# Side-chain recognition between a minibinder and an HNH endonuclease

The target was an HNH endonuclease from Bacteroidota, possibly a single domain of it: MNTKVYYGEKLFDPRWIAKRKHILNRDQFKCVHCKRSEVKLHVHHRQYHIIKRLNVHADPWDYADNLLITLCESCHSKGHRLYEVPIKYI

The starting design was a helical minibinder of 92 residues: QEPLSPEERAVLRELLDIFRRSEDMMGMIQEIQDRMSERSSRAFMRLMRALRERGPELLEGLSPEQRERVRRFLRELDREYAEYVEEWLRNQ

Computed backbone of the complex, before any changes:
């Protein structure tokens, strides 16, 4: 009956695991803001896309590399508190 | 009803271990992602689907506390998605 794929579950999809590792490698496994490397790191979407025709979020892995950024927990938390992540209709 | 595969059971055991070490949802997600290969992520996805479709019978053999942690994790994943959609609607 319910065939929805939840967004949270997509964070464990093999395509996202591969994309996340690719971005971490691009960023040399360092926070791009504070440059720390021995801390927990998040790969963060700089904006989220809504596919207008379907009114659904784009899959997490289906973003250009420059729309993803590696941040440590502290820098990620600051960005979240200070700036909203823009939503773009595509 | 089909039981969990050995890979799916292994992933469940790892998930329960991570739950024991962390109560923070973001930290748990990151720890899981750091441990996963492409192969284990496929097993994880199959486990998540099985737990959503067949529910409590797959949790037999777990303690009541372990079952509740699994249920809470699944609810938090769904809640996180719903909160995002609601936040998006508010920003229209």
């Amino acid at each position: 009956m319910n065939t929805k794929v939840y967004y949270g579950e997509k964070l464990f999809d093999p395509r996202w695991i591969a994309k996340r590792k690719h971005i971490l490698n691009r960023d040399q496994f360092k926070c791009v803001h504070c440059k720390r490397s021995e801390v927990k790191l998040h790969v963060h979407h700089r904006q989220y896309h809504i596919i207008k025709r379907l009114n659904v979020h784009a899959d997490p892995w289906d973003y250009a590399d420059n729309l993803l950024i590696t941040l440590c927990e502290s820098c990620h938390s600051k960005g979240h508190r200070l700036y909203e992540v823009p939503i773009k209709y595509i | 009803q089909e039981p969990l595969s050995p890979e799916e059971r292994a992933v469940l055991r790892e998930l329960l271990d991570i739950f024991r070490r962390s109560e923070d949802m973001m930290g748990m997600i990151q720890e899981i992602q750091d441990r996963m290969s492409e192969r284990s992520s496929r097993a994880f996805m199959r486990l998540m689907r099985a737990l959503r479709e067949r529910g409590p019978e797959l949790l037999e053999g777990l303690s009541p506390e372990q079952r509740e942690r699994v249920r809470r994790f699944l609810r938090e994943l769904d809640r996180e998605y719903a909160e995002y959609v609601e936040e998006w609607l508010r920003n229209q």

The site centred on a largely helical stretch of the target from Tyr6 to Arg20. Binder helices 2, 3 and 4 surrounded the target's Phe12, with salt bridges to target Glu9 and Arg20 on either side. Helix 2 also reached target His42, while helix 5 lay against target Tyr7, Tyr48, His57 and Ile87.

All structures and effects described here came from computation, and none was measured in an experiment. Each swap was made in the binder, and each mutant was built on and compared with the running best, initially the starting design.

1. Gln33Met, Asp34Asn, Phe44Trp and Arg49Met made the modelled interface deteriorate sharply. Binder Gln33 had hydrogen-bonded to the target's Leu11 backbone and Arg20, and binder Asp34 had formed a salt bridge with the same arginine. Methionine cannot supply such hydrogen bonds and asparagine lacks the charge, which may explain the loss, although the mutant had no reliable pose to inspect.

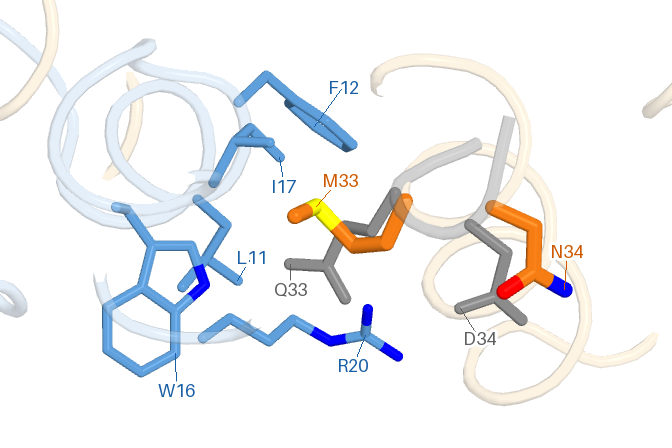
Gln33Met and Asp34Asn near target Leu11, Phe12 and Arg20, with old side chains in gray, new ones in orange and target residues in blue. Each close-up shows one of several predicted models, with close polar atoms joined by dashes; the text counts only contacts that most of the models share.

2. With Ile29Leu and Ser41Trp, predicted affinity was much lower. Binder Ile29 had packed against target Leu11 and Phe12, and the small Ser41 of helix 3 against target Pro14. No dependable complex emerged. Tryptophan may have been too bulky, or leucine's different branching a poor fit.

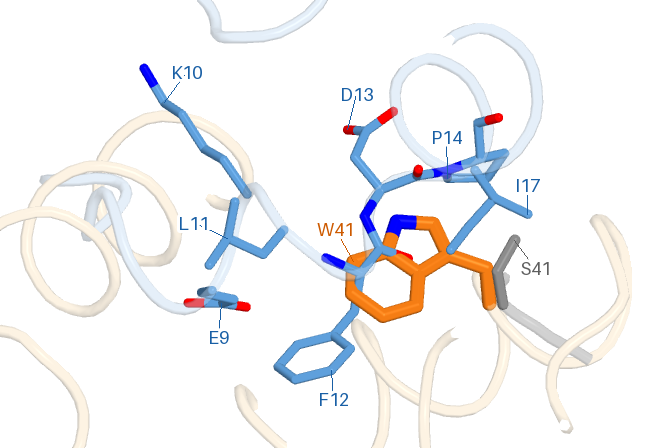
Ser41Trp beside target Phe12, Asp13 and Pro14.

3. The mutant carrying Asp34Leu and Arg42Tyr scored far below the running best. Binder Arg42 had only grazed target Pro14, whereas Asp34 had paired with target Arg20. The loss of that charge pair was the likelier cause, but the docking was too uncertain to confirm it.

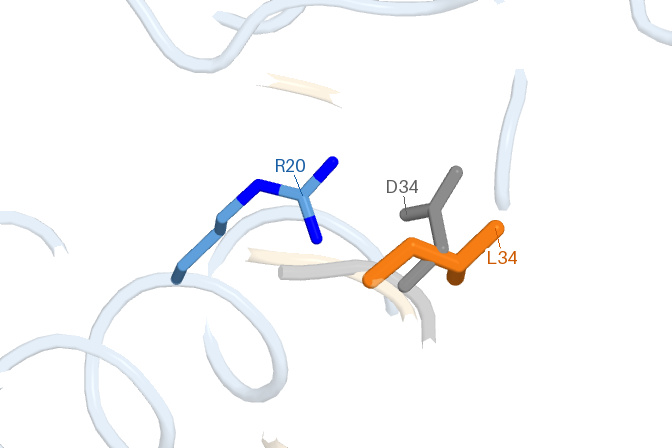
Asp34Leu opposite target Arg20.

4. Leu77Ser and Tyr84Ile left predicted affinity about the same. Binder residue 77 stopped packing on target Gly8 and Phe12, and residue 84 moved from target Tyr48 to Tyr7. In the shifted pose, binder residues 77 and 79 made backbone hydrogen bonds with target Gly8 and Tyr7, perhaps offsetting the lost packing. The swaps were not kept.

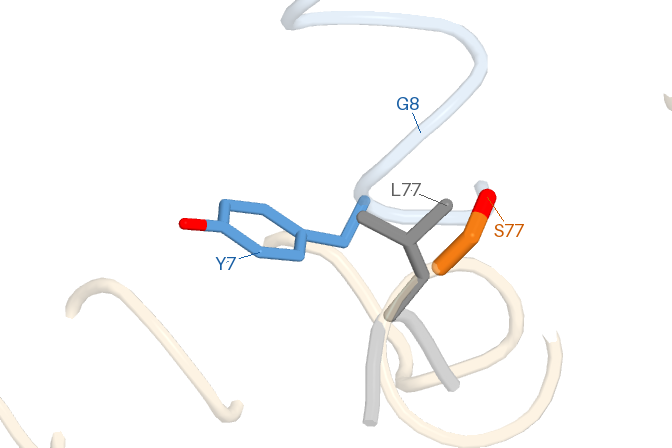
Leu77Ser beside target Tyr7 and Gly8.

5. The predicted effect of Arg42Ser and Met48Lys was neutral. Binder Met48 had packed on target Glu9, but lysine, despite its complementary charge, only brushed that residue, and binder Ser42 made no lasting contact. The pose shifted, trading contacts with target Tyr6 and Ile87 for new ones with Tyr7 and Gly8. The running best stood.

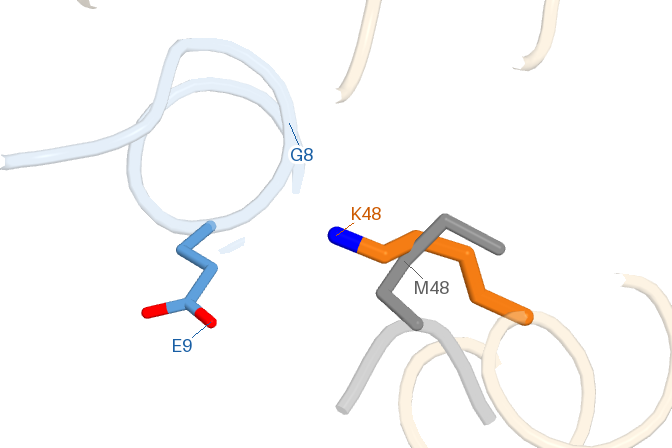
Met48Lys near target Gly8 and Glu9.

6. Met36Gln, Ser41Lys and Met48Ser were predicted to weaken binding greatly. Binder Met36, in the loop after helix 2, had covered target Phe12 and Ile17, while Ser41 and Met48 had touched target Pro14 and Glu9. The mutant could not be placed with confidence. Polar glutamine may have suited the hydrophobic patch poorly, and lysine may have crowded the proline.

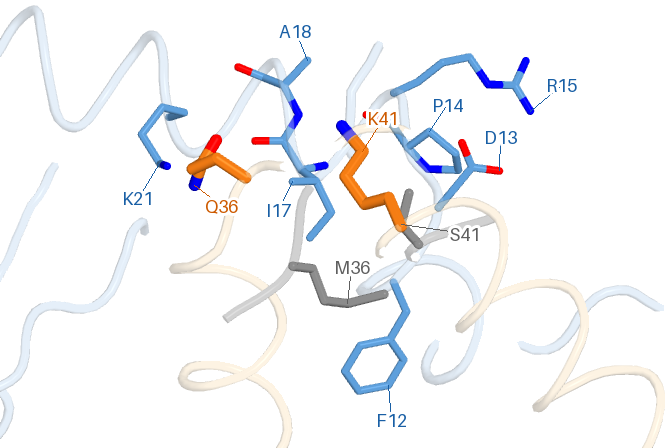
Ser41Lys and Met36Gln near target Phe12, Pro14 and Ile17.

7. After Ile29Leu, Arg42Ile, Tyr81Lys and Tyr84Met, the modelled interface deteriorated. The two tyrosines of binder helix 5 had rested on target Tyr7 and Tyr48, and their flexible replacements offered no flat ring for packing. However, the new pose was uncertain, and the change at binder position 29, beside target Phe12, could also have been responsible.

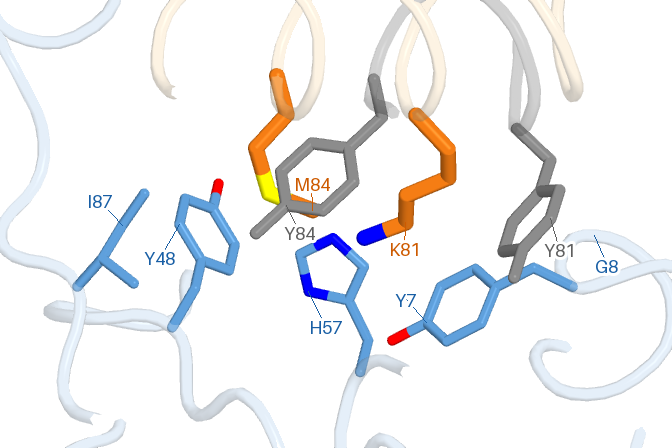
Tyr81Lys and Tyr84Met near target Tyr7, Tyr48 and His57.

8. Gln33Glu, Val85Ala and Asn91Arg gave a lower predicted affinity. Glutamate might pair with target Arg20, but unlike glutamine its side chain cannot donate a hydrogen bond to a backbone carbonyl such as that of target Leu11. Alanine also shortened a side chain that had packed on target His57, while binder Asn91 had made no steady contact. Without a trustworthy pose, these explanations remained tentative.

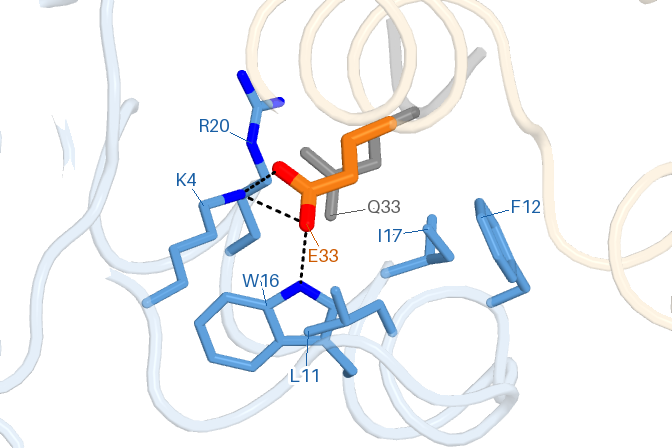
Gln33Glu near target Leu11, Phe12 and Arg20.

9. For Ile29Ala, Met36Lys and Glu38Asp, the predicted effect was strongly negative. Binder Glu38 had scarcely reached target Pro14, but Ile29 and Met36 had both packed on target Phe12. Trimming one and charging the other plausibly stripped the ring of its hydrophobic cover, though no convincing binding mode was found.

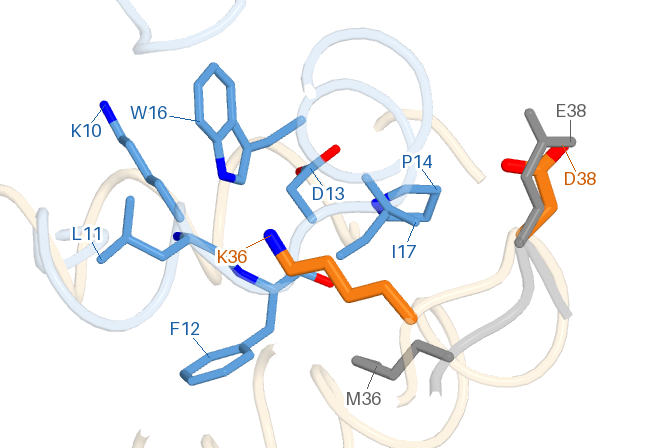
Met36Lys and Glu38Asp near target Phe12, Pro14 and Ile17.

10. The Asp78Asn and Tyr81Gln mutant scored level with the running best and was not retained. Binder residue 78 left target Tyr6 and only skimmed Glu9, while residue 81 moved from target Tyr7 to Tyr6. One contact apparently stood in for the other, so an aromatic ring at binder position 81 was not essential here.

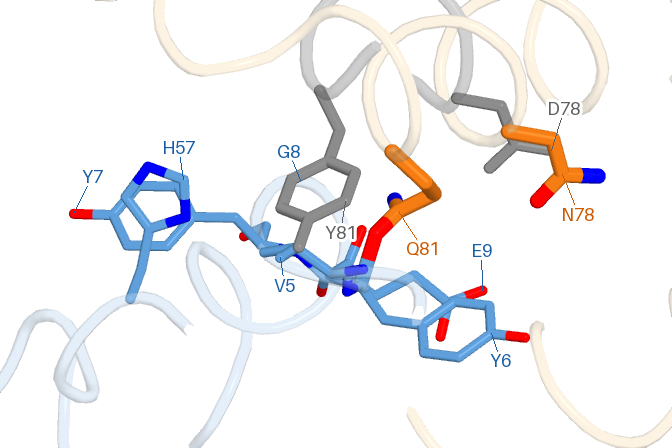
Tyr81Gln and Asp78Asn near target Tyr6, Tyr7 and Glu9.

11. Met48Ile and Leu77Phe produced no real change in predicted affinity. Binder Ile48 lost touch with target Glu9. In a shifted pose, binder Phe77 kept the packing on target Gly8 and Phe12 and added a backbone hydrogen bond to Gly8. Having accepted both serine and phenylalanine, position 77 seemed tolerant. Neither swap was carried forward.

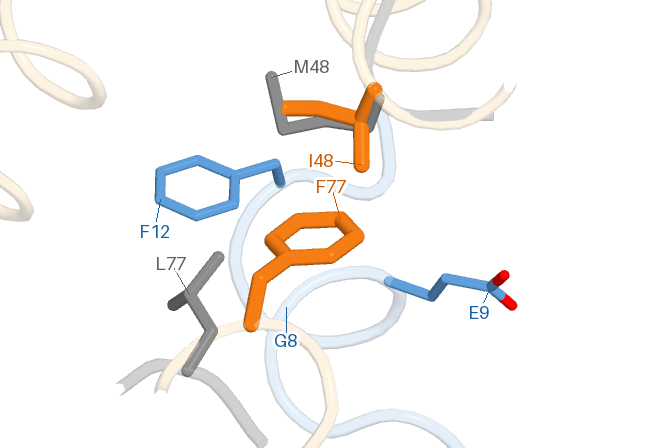
Leu77Phe and Met48Ile near target Gly8, Glu9 and Phe12.

12. With Gln33Trp, Phe44Leu and Trp88Glu, the modelled interface held about even. Binder Trp33 lost the hydrogen bond to target Arg20 but kept the one to the Leu11 backbone and extended its packing to Trp16. Like glutamine, and unlike methionine or glutamate, tryptophan has a side-chain NH donor, which may be why it was tolerated. Binder Leu44 still met target Phe12, while Glu88 hardly reached target Ile87 and Met36 lost its contacts as the pose moved. The running best was unchanged.

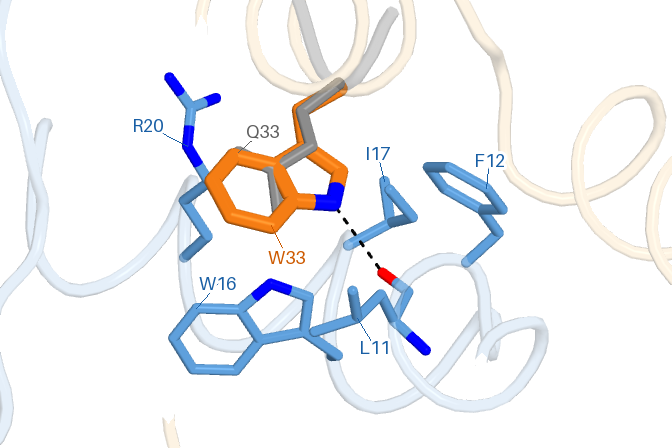
Gln33Trp against target Leu11, Phe12, Trp16, Ile17 and Arg20.

13. Gln1Asn, Ile18Val and Gln30Thr were predicted to strengthen binding. Binder Gln30 had simply packed on target His42. The shorter threonine hydrogen-bonded to it and also packed on target Lys40, while binder Trp88 gained a contact with target His80. Positions 1 and 18 made no steady target contact, so threonine was the likeliest contributor, though it was not tested alone. This mutant became the running best.

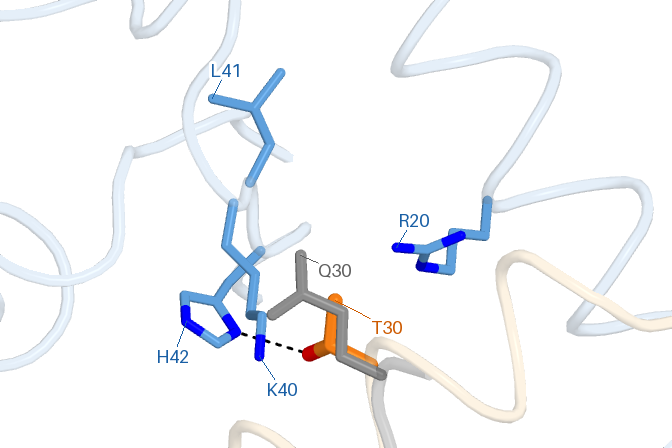
Gln30Thr beside target Lys40 and His42.

14. Pro3Glu and Ile32Leu raised predicted affinity, and both were kept. Binder residue 3 stayed clear of the target, and residue 32 packed on target Phe12 before and after. Binder Met48 picked up a contact with target Glu9. Leucine is generally more comfortable in a helix than isoleucine, but the contacts alone did not clearly explain the gain.

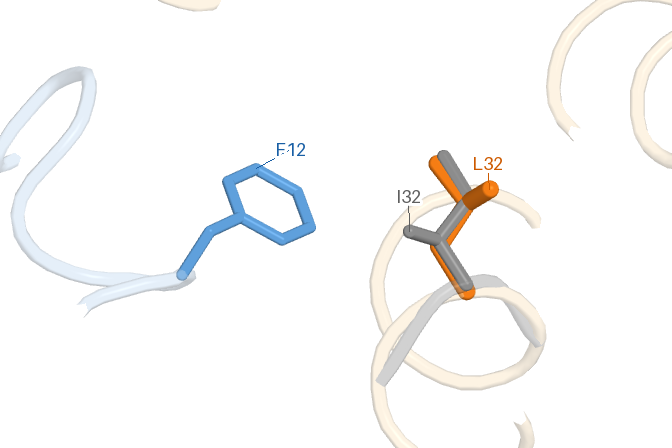
Ile32Leu against target Phe12.

15. Upon Asp24Asn, Met26Ala, Met45Asn and Trp88Asp, the modelled interface improved. Binder Asp24 had sat near the like-charged target Glu73, and asparagine replaced that repulsion with a hydrogen bond. Binder Met45 had packed on target Phe12 and Asp13, whereas Asn45 hydrogen-bonded to the backbone of target Glu9 and Phe12 and packed on both. Binder residue 88 exchanged packing on target Val85 for a hydrogen bond to target Tyr48, and Ala26 nearly let go of target His42. The pose also shifted toward target Tyr7. The new polar pairings probably outweighed the lost packing, and all four swaps entered the running best.

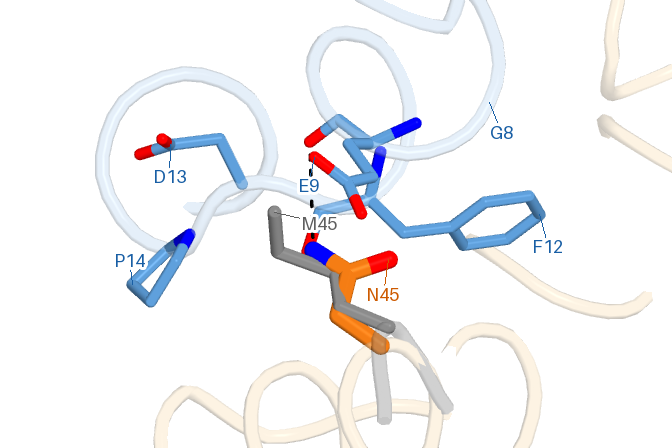
Met45Asn near target Glu9, Phe12 and Asp13.

16. The mutant with Glu23Gln, Ala26Ser, Ile29Leu and Asn45Phe scored far below the running best. Binder Phe45 packed only on target Glu9 and made neither backbone hydrogen bond. Binder Leu29 kept target Phe12 but lost Tyr7 and Leu11, and in the altered pose binder Ser41 lost its hydrogen bond to the target Phe12 backbone. A new bond from binder Ser26 to target His42 evidently could not compensate, and residue 23 remained out of contact.

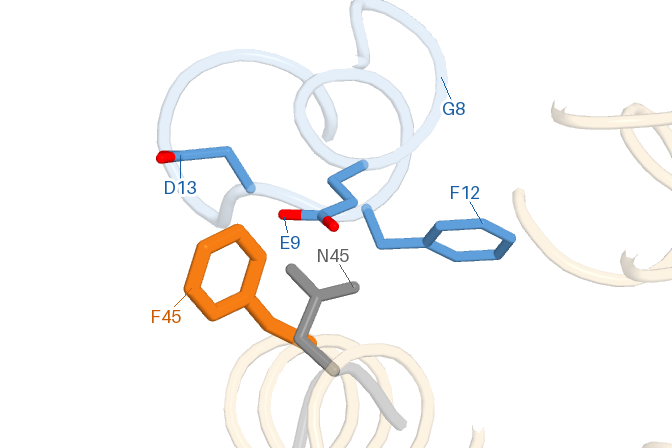
Asn45Phe near target Glu9 and Phe12.

17. Asn24Pro, Asp34Glu, Asn45Leu and Leu77Trp made predicted affinity much lower. Binder Glu34 preserved the salt bridge to target Arg20, but Pro24 lost the hydrogen bond to target Glu73. Binder Leu45 still packed on target Glu9 and Phe12, yet could not bond to their backbone. Binder Trp77 reached target Phe12, but the pose moved and the backbone bonds to target Tyr7 and Gly8 disappeared. The combined loss of hydrogen bonds was the probable cause.

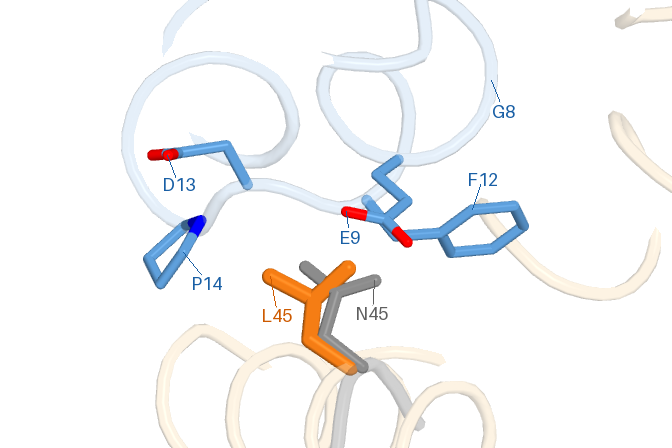
Asn45Leu near target Glu9 and Phe12.

The best design overall was mutant 15, which scored far above the start and had a confidently predicted interface. It carried Gln1Asn, Pro3Glu, Ile18Val, Asp24Asn, Met26Ala, Gln30Thr, Ile32Leu, Met45Asn and Trp88Asp.

Final sequence: NEELSPEERAVLRELLDVFRRSENMAGMITELQDRMSERSSRAFNRLMRALRERGPELLEGLSPEQRERVRRFLRELDREYAEYVEEDLRNQ

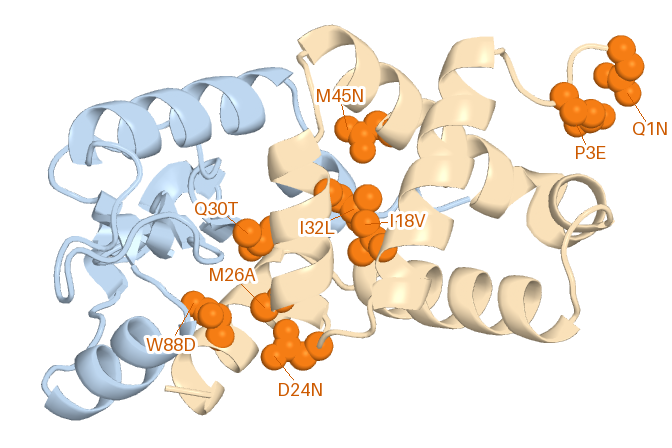
The final complex, with the target in pale blue, the binder in pale orange and side chains that differ from the start as orange spheres.

The predictions favored a binder that encloses target Phe12 in hydrophobic side chains, here Ile29, Leu32, Met36 and Phe44, and hydrogen-bonds to the nearby target backbone. Those bonds came from a donor at binder position 33, a small serine at 41, an asparagine at 45 and the main chain at 77 and 79. Around this centre, they favored an acid at binder position 34 for target Arg20, neutral Asn24 for target Glu73, Thr30 for target His42 and Asp88 for target Tyr48. Binder Arg49 and Arg52 balanced target Glu9.

Since the swaps always came in groups, the features to avoid were inferences. The predictions disfavored mutants with leucine or alanine at binder position 29, no donor at 33, no charge at 34, a polar residue at 36 or a large one at 41, and those that traded Asn45 for a hydrophobic side chain.